# Fitting a nanobody to a Clostridium Se/S carrier-like protein

The nanobody in this run covered one face of a helix and the strands beside it, a surface where hydrophobic side chains lie among polar ones. That surface belongs to a putative Se/S carrier protein-like domain-containing protein from Clostridium.

Target sequence: MISVQYYIVTFINTHEAIKAESEAKKVDMKFNVIPTPTQISKSCGISLKVDEENMPKIYELIEADKIVYKNIYYKNENNEIEVIK

Starting nanobody: QVQLVESGGGLVQTGDSLRLSCAASGRTFDLFEMGWFRQAPGKERELVAAIMWSDGSTYYADFAKGRFTISRDNAKNMLYLRMSSLKPEDTAVYYCAAVQLLPYGDGYSLAIYWGQGTQVTVSS

Predicted starting complex, target first:
Amino acid sequence: MISVQYYIVTFINTHEAIKAESEAKKVDMKFNVIPTPTQISKSCGISLKVDEENMPKIYELIEADKIVYKNIYYKNENNEIEVIK
Amino acid sequence: QVQLVESGGGLVQTGDSLRLSCAASGRTFDLFEMGWFRQAPGKERELVAAIMWSDGSTYYADFAKGRFTISRDNAKNMLYLRMSSLKPEDTAVYYCAAVQLLPYGDGYSLAIYWGQGTQVTVSS
Repeated sequence: MISVQYYIVTFINTHEAIKAESEAKKVDMKFNVIPTPTQISKSCGISLKVDEENMPKIYELIEADKIVYKNIYYKNENNEIEVIK
Repeated sequence: QVQLVESGGGLVQTGDSLRLSCAASGRTFDLFEMGWFRQAPGKERELVAAIMWSDGSTYYADFAKGRFTISRDNAKNMLYLRMSSLKPEDTAVYYCAAVQLLPYGDGYSLAIYWGQGTQVTVSS
């Protein structure tokens, strides 16, 4: 079932995005890669799409210094995007 | 599905300029991004510069700003890195990389292709 509500994790550059995808795979969390939505200011066109239930794993990876993100956004059911961090 | 071949590396002196080339072949029409990375002995691989394949927008690492220029020739499927004011700390193997987004689930996964690398050595 496709979730219409999800988080978007953005990155400063491609290296950080590649590293983040690799780390997320290592912990076997559910996520997808997406093109960064055009509403979001960008230095990198690659983002991670993450359901709410998997966001704790993202925060664990950030706290462990395994991934470095630029911002985290939330996309609600009305297709509105809000910055969270 | 994409093959990358770098060329243009070599031994140069501090202050010299050098242009690296990367020939891309295979399924190249839907590339998302290309870039240059480098790795010095005993160090982690690091991004040098990247260019979005569709619109040509660029990103540079701080050490590259003002000294290096990434560019492309879409008709020839070539990626370039012009390096100027070279320093001994620029000594590294330089890799061309290409990124595709492959459909996966309700989004994508990354497909990342690497060349074999080309050595750049900058003597003092």

Numbering runs sequentially along each chain, without an antibody scheme. Every structure and binding change here came from a model's predictions, and none was measured. Each round mutated the incumbent, the best nanobody so far.

## Round 1: V99->P and D106->A

Predicted affinity for the V99->P, D106->A variant went down. In the nanobody's CDR3, V99 had grazed target T14 and I46, while D106 rested against target I2. The variant could not be placed reliably. Proline may have distorted the loop, though either mutation could have been responsible.

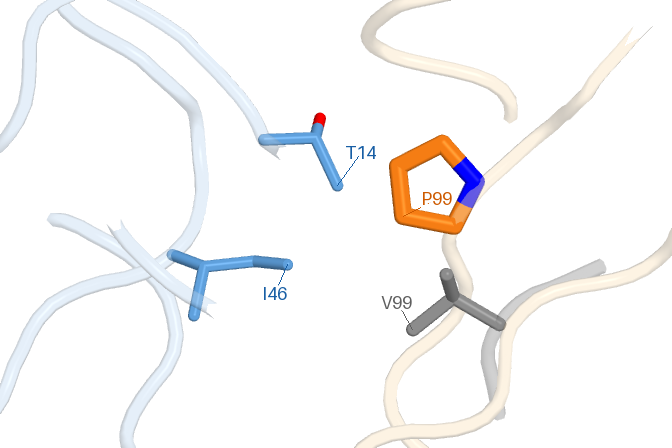
V99->P near target T14 and I46, with the old side chain gray, the new one orange and target residues blue. The close-ups each come from a single predicted structure, whose polar contacts are dashed; the text follows the consensus of the predictions, so the two can differ.

## Round 2: M52->F and L101->Y

M52->F with L101->Y probably impaired binding severely. M52 in CDR2 had no consistent target contact, whereas L101 in CDR3 lay against target P35. Two new aromatic rings may have fitted poorly, but the binding position was too uncertain to tell.

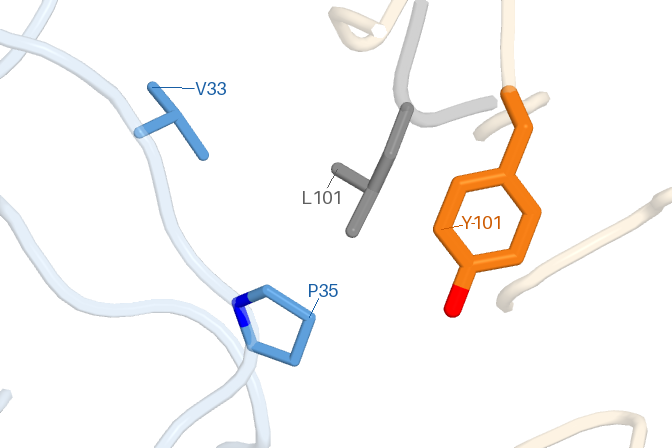
L101->Y, laid onto the earlier design's pose, with target V33 and P35.

## Round 3: F32->N and Y108->K

The F32->N, Y108->K variant was predicted to perform worse than the incumbent. F32 in CDR1 had covered target G45 and I46. Y108 in CDR3 had covered target V33 and P35 and hydrogen-bonded to V33, backbone to backbone. No dependable complex emerged, plausibly because polar side chains suit this greasy patch poorly.

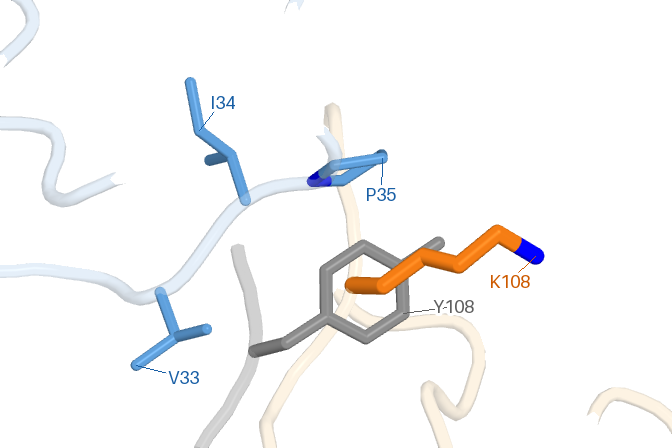
Y108->K beside target V33, I34 and P35.

## Round 4: A50->L and Y108->W

Predicted affinity fell with A50->L and Y108->W. A50 in CDR2 had no regular target contact. Tryptophan kept a ring at the position facing target V33 and P35, yet the docking was uncertain. Either larger side chain might have caused crowding.

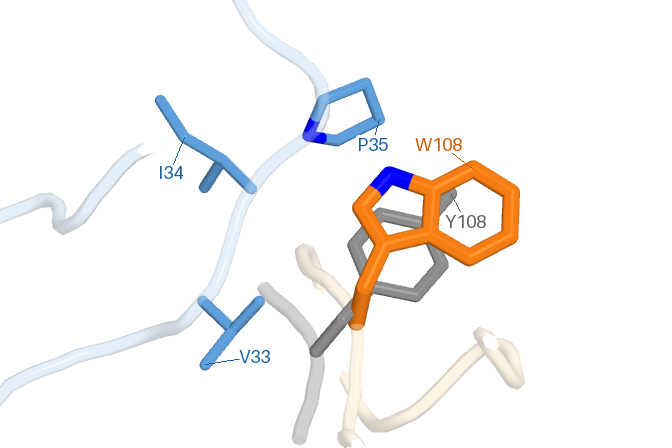
Y108->W with target V33, I34 and P35.

## Round 5: V99->I and Y104->K

V99->I with Y104->K made little difference to predicted binding. Isoleucine pressed against target T14 and I46, which valine had only brushed. K104 in CDR3 kept tyrosine's backbone hydrogen bond to target N32, but nanobody L110 lost its backbone bond to target E21. Gain and loss may have cancelled, and the incumbent stayed.

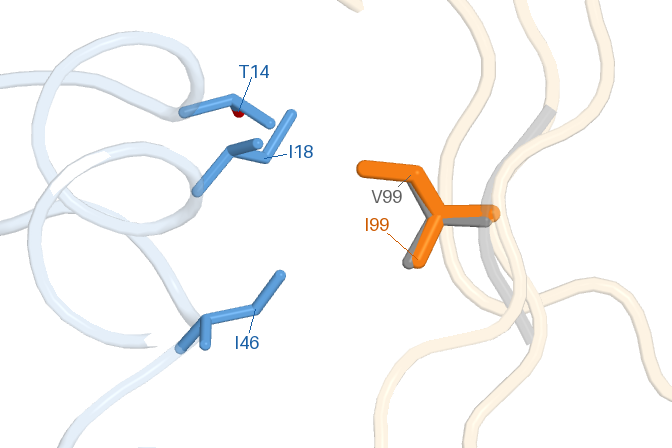
V99->I near target T14, I18 and I46.

## Round 6: A50->S and D106->T

The A50->S, D106->T variant outperformed the incumbent in the predictions and replaced it. S50 only skimmed target T14. Where D106 had leaned on target I2, T106 hydrogen-bonded to target N32 and K49 and added a backbone bond to K49. Threonine's hydroxyl suits such polar partners and seems the likelier contributor, though the mutations were not separated.

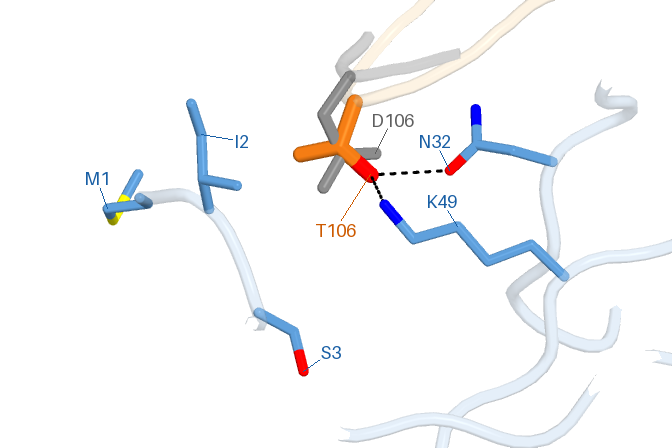
D106->T among target M1, I2, S3, N32 and K49.

## Round 7: G107->H and I112->F

Predicted affinity dropped sharply with G107->H and I112->F. In CDR3, G107 had sat lightly against target N32 and V33, and I112 had met I18 on the target helix. The model found no convincing placement. Either site may have lacked room for a ring.

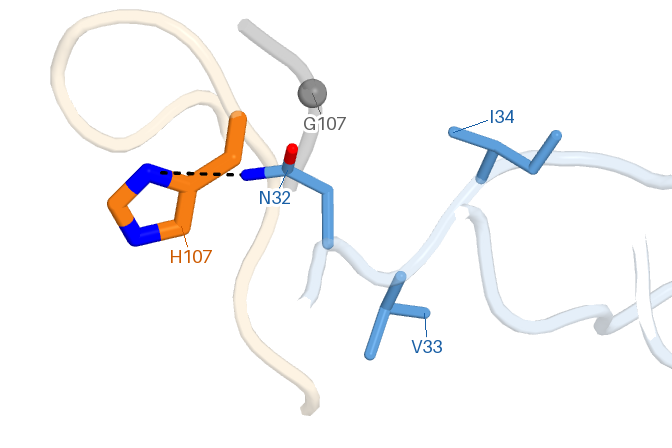
G107->H beside target N32, V33 and I34.

## Round 8: F32->Y and Y108->S

F32->Y with Y108->S probably weakened binding, according to the model. The original nanobody rings flanked target P35, with F32 also reaching target G45 and I46 and Y108 reaching V33. The new arrangement was unresolved. Serine would leave hydrophobic surface uncovered, though the added hydroxyl at 32 may also have mattered.

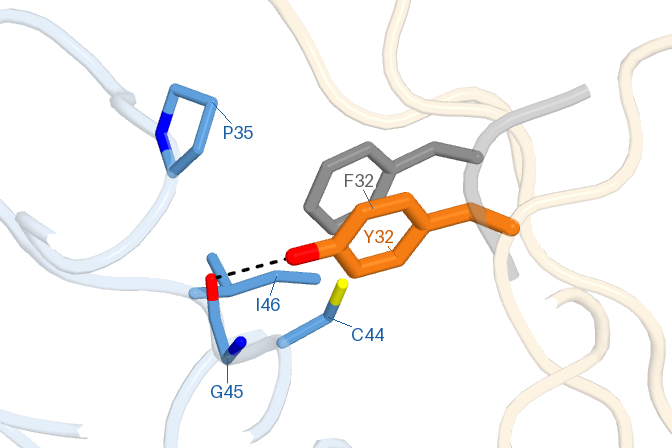
F32->Y near target P35, C44, G45 and I46.

## Round 9: V99->I

The V99->I variant was predicted to perform far better than the incumbent and took its place. A glancing contact with target I46 became close packing, and nanobody T106 gained a backbone hydrogen bond to target N32. The extra carbon probably filled a hydrophobic gap. In round 5, Y104->K or the earlier background may have hidden this benefit.

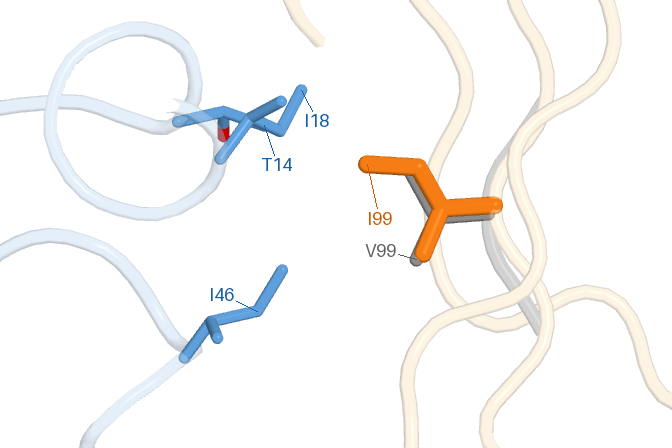
V99->I with target T14, I18 and I46.

## Round 10: F32->H and G107->Y

Predicted affinity fell steeply with F32->H and G107->Y. H32 bonded to the backbone of target G45 but gave up P35. Y107 lay against target N32, I34 and K49, hydrogen-bonding to K49. Meanwhile, nanobody I99 shifted from target I46 to T14, and nanobody Y104 and T106 lost their backbone bonds to target N32. The new contacts apparently displaced more useful ones.

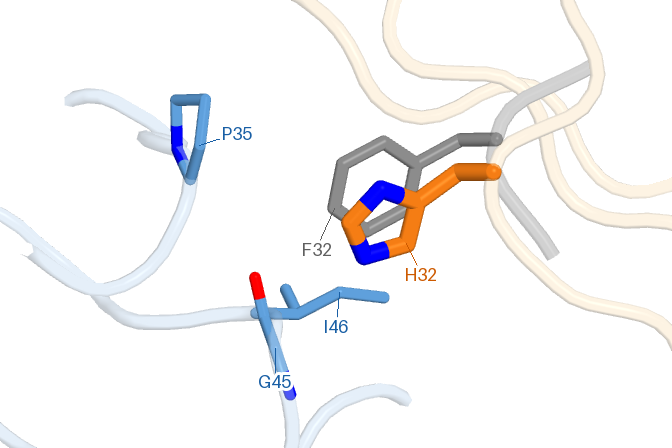
F32->H beside target P35, G45 and I46.

## Round 11: S50->T and Y104->S

S50->T with Y104->S left predicted binding about the same, and the incumbent stayed. T50 brushed target T14 as serine had. S104 preserved the backbone bond to target N32, suggesting that tyrosine's ring was dispensable. Nanobody T106 lost its own backbone bond to that residue without obvious cost.

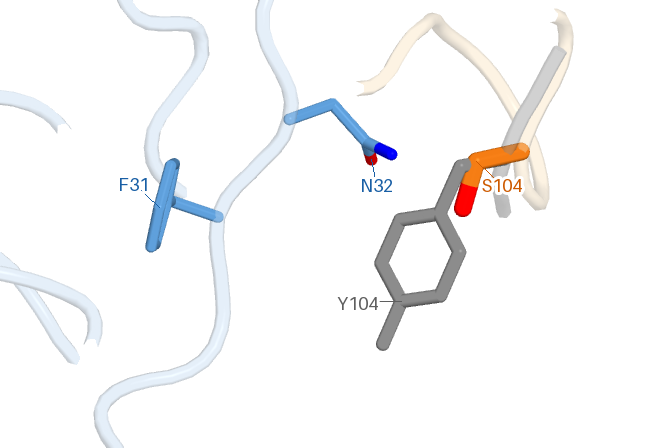
Y104->S near target F31 and N32.

## Round 12: L101->A

The L101->A variant fared far worse than the incumbent in the predictions. Leucine had rested on target P35, and with alanine no reliable complex formed in the model. This lone mutation showed that L101 mattered, probably because a methyl group cannot cover the proline ring.

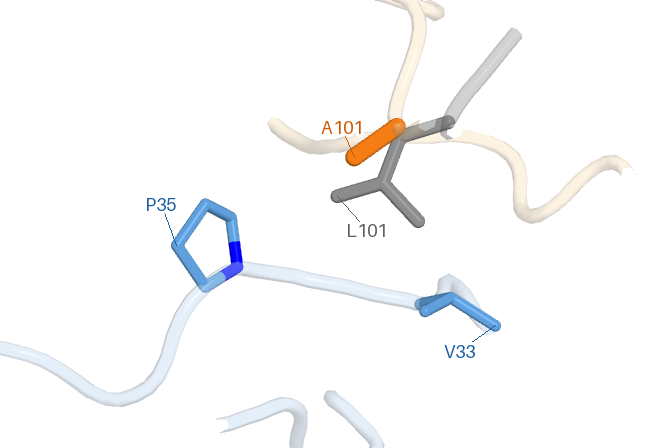
L101->A with target V33 and P35.

## Round 13: T106->D and A111->S

Predicted affinity plunged with T106->D and A111->S. Aspartate lost threonine's hydrogen bonds to target N32 and K49, despite a charge that might have attracted the lysine. Position 111 in CDR3 engaged the target in neither form. Nanobody L110 also slipped off target I18 and E21. Together with round 6, this pointed toward threonine at 106.

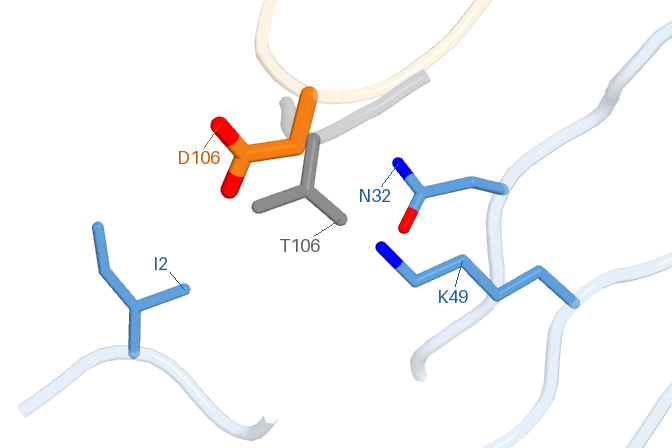
T106->D near target I2, N32 and K49.

## Round 14: Y104->D and G107->N

Y104->D with G107->N was expected to impair binding greatly. N107 gained a hydrogen bond to target N32, but D104 lost its hold there, and nanobody T106 lost its bonds to that residue and its backbone bond to target K49. The asparagine may have competed with its neighbors, or the aspartate may have shifted the loop.

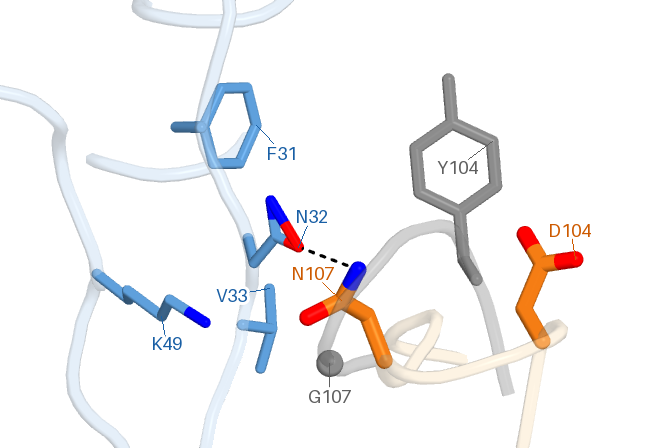
G107->N and Y104->D with target F31, N32, V33 and K49.

## Round 15: Y59->A and S109->T

The Y59->A, S109->T variant was predicted to beat the incumbent and succeeded it. In CDR2, alanine gave up tyrosine's contacts with target I12 and N13, including a hydrogen bond to N13. In CDR3, S109 had merely grazed target V33, whereas T109 hydrogen-bonded to target E21 and K25. Threonine's branching may have oriented the hydroxyl, although neither mutation was tested alone.

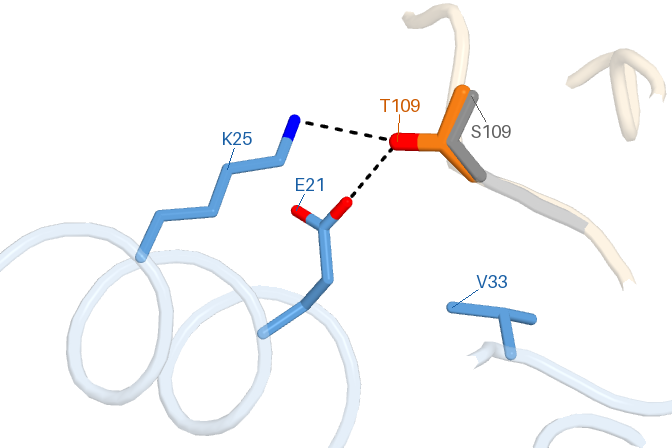
S109->T near target E21, K25 and V33.

## Round 16: T109->K

Predicted affinity declined with T109->K. The hydrogen bonds to target E21 and K25 disappeared, leaving only a faint contact with target V33. A hydroxyl can both donate and accept hydrogen bonds, which suits this oppositely charged pair. Lysine only donates and may have been repelled by K25.

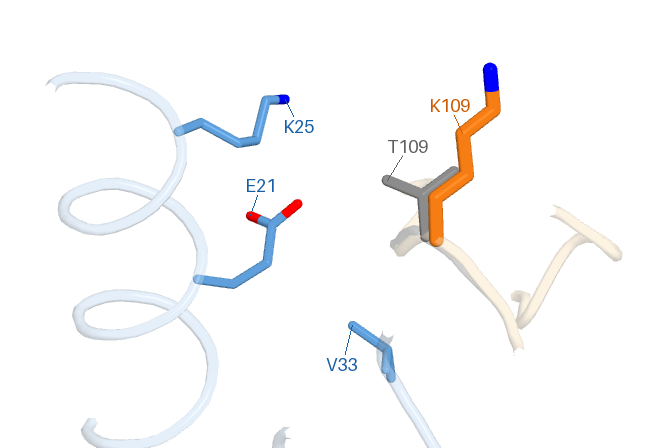
T109->K with target E21, K25 and V33.

## Round 17: G105->W

G105->W probably weakened binding a great deal, by the model's estimate. This CDR3 glycine had lightly touched target N32. Tryptophan settled against target K30 instead, and nanobody T106 lost its backbone bond to target N32. That loss was tolerated in round 11, so the contacts alone did not explain the drop. The loop may need glycine's flexibility.

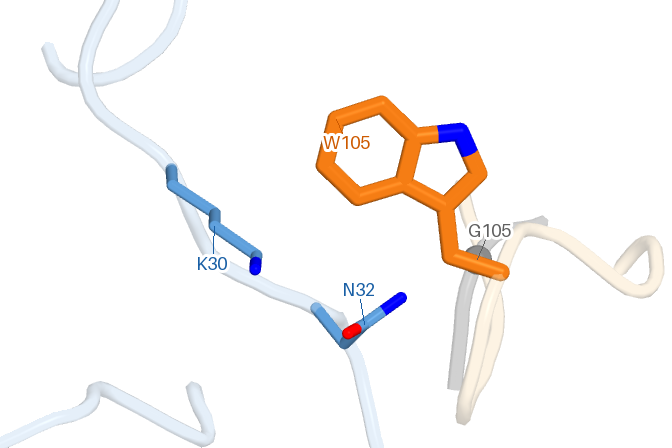
G105->W near target K30 and N32.

## What this target wants from a binder

The best design came from round 15. It carried A50->S, Y59->A, V99->I, D106->T and S109->T, and was predicted to bind far better than the start, with a confidently modelled interface.

Final nanobody: QVQLVESGGGLVQTGDSLRLSCAASGRTFDLFEMGWFRQAPGKERELVASIMWSDGSTAYADFAKGRFTISRDNAKNMLYLRMSSLKPEDTAVYYCAAIQLLPYGTGYTLAIYWGQGTQVTVSS

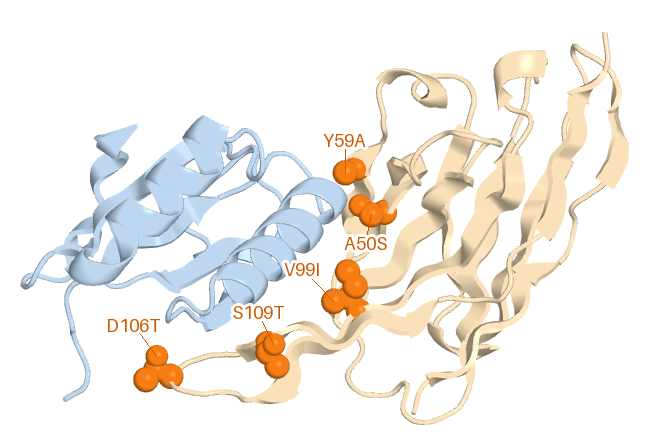
The final complex, with the target pale blue, the nanobody pale orange and side chains that differ from the start as orange spheres.

The predictions favored a close-fitting hydrophobic center. Nanobody F32, L101 and Y108 surrounded target P35, with Y108 also bonding to the backbone of target V33. Nanobody I99 and L110 covered target I18 and I46, and nanobody I112 joined them at I18. Single mutations supported isoleucine over valine at 99 and leucine over alanine at 101.

At the edges, the predictions favored small hydroxyl side chains: nanobody T106 for target N32 and K49, and nanobody T109 for target E21 and K25. Nanobody E33, F37 and L47 met target T14, H15 and N13 respectively, but were never varied.

In the nanobody, the predictions argued against lysine at 109 and tryptophan at 105. Paired mutations also cast doubt on aspartate at 106, on replacing G107 and on changing the rings at 32 and 108. New contacts were a poor bargain when they came with a disrupted CDR3 fit along the target strand.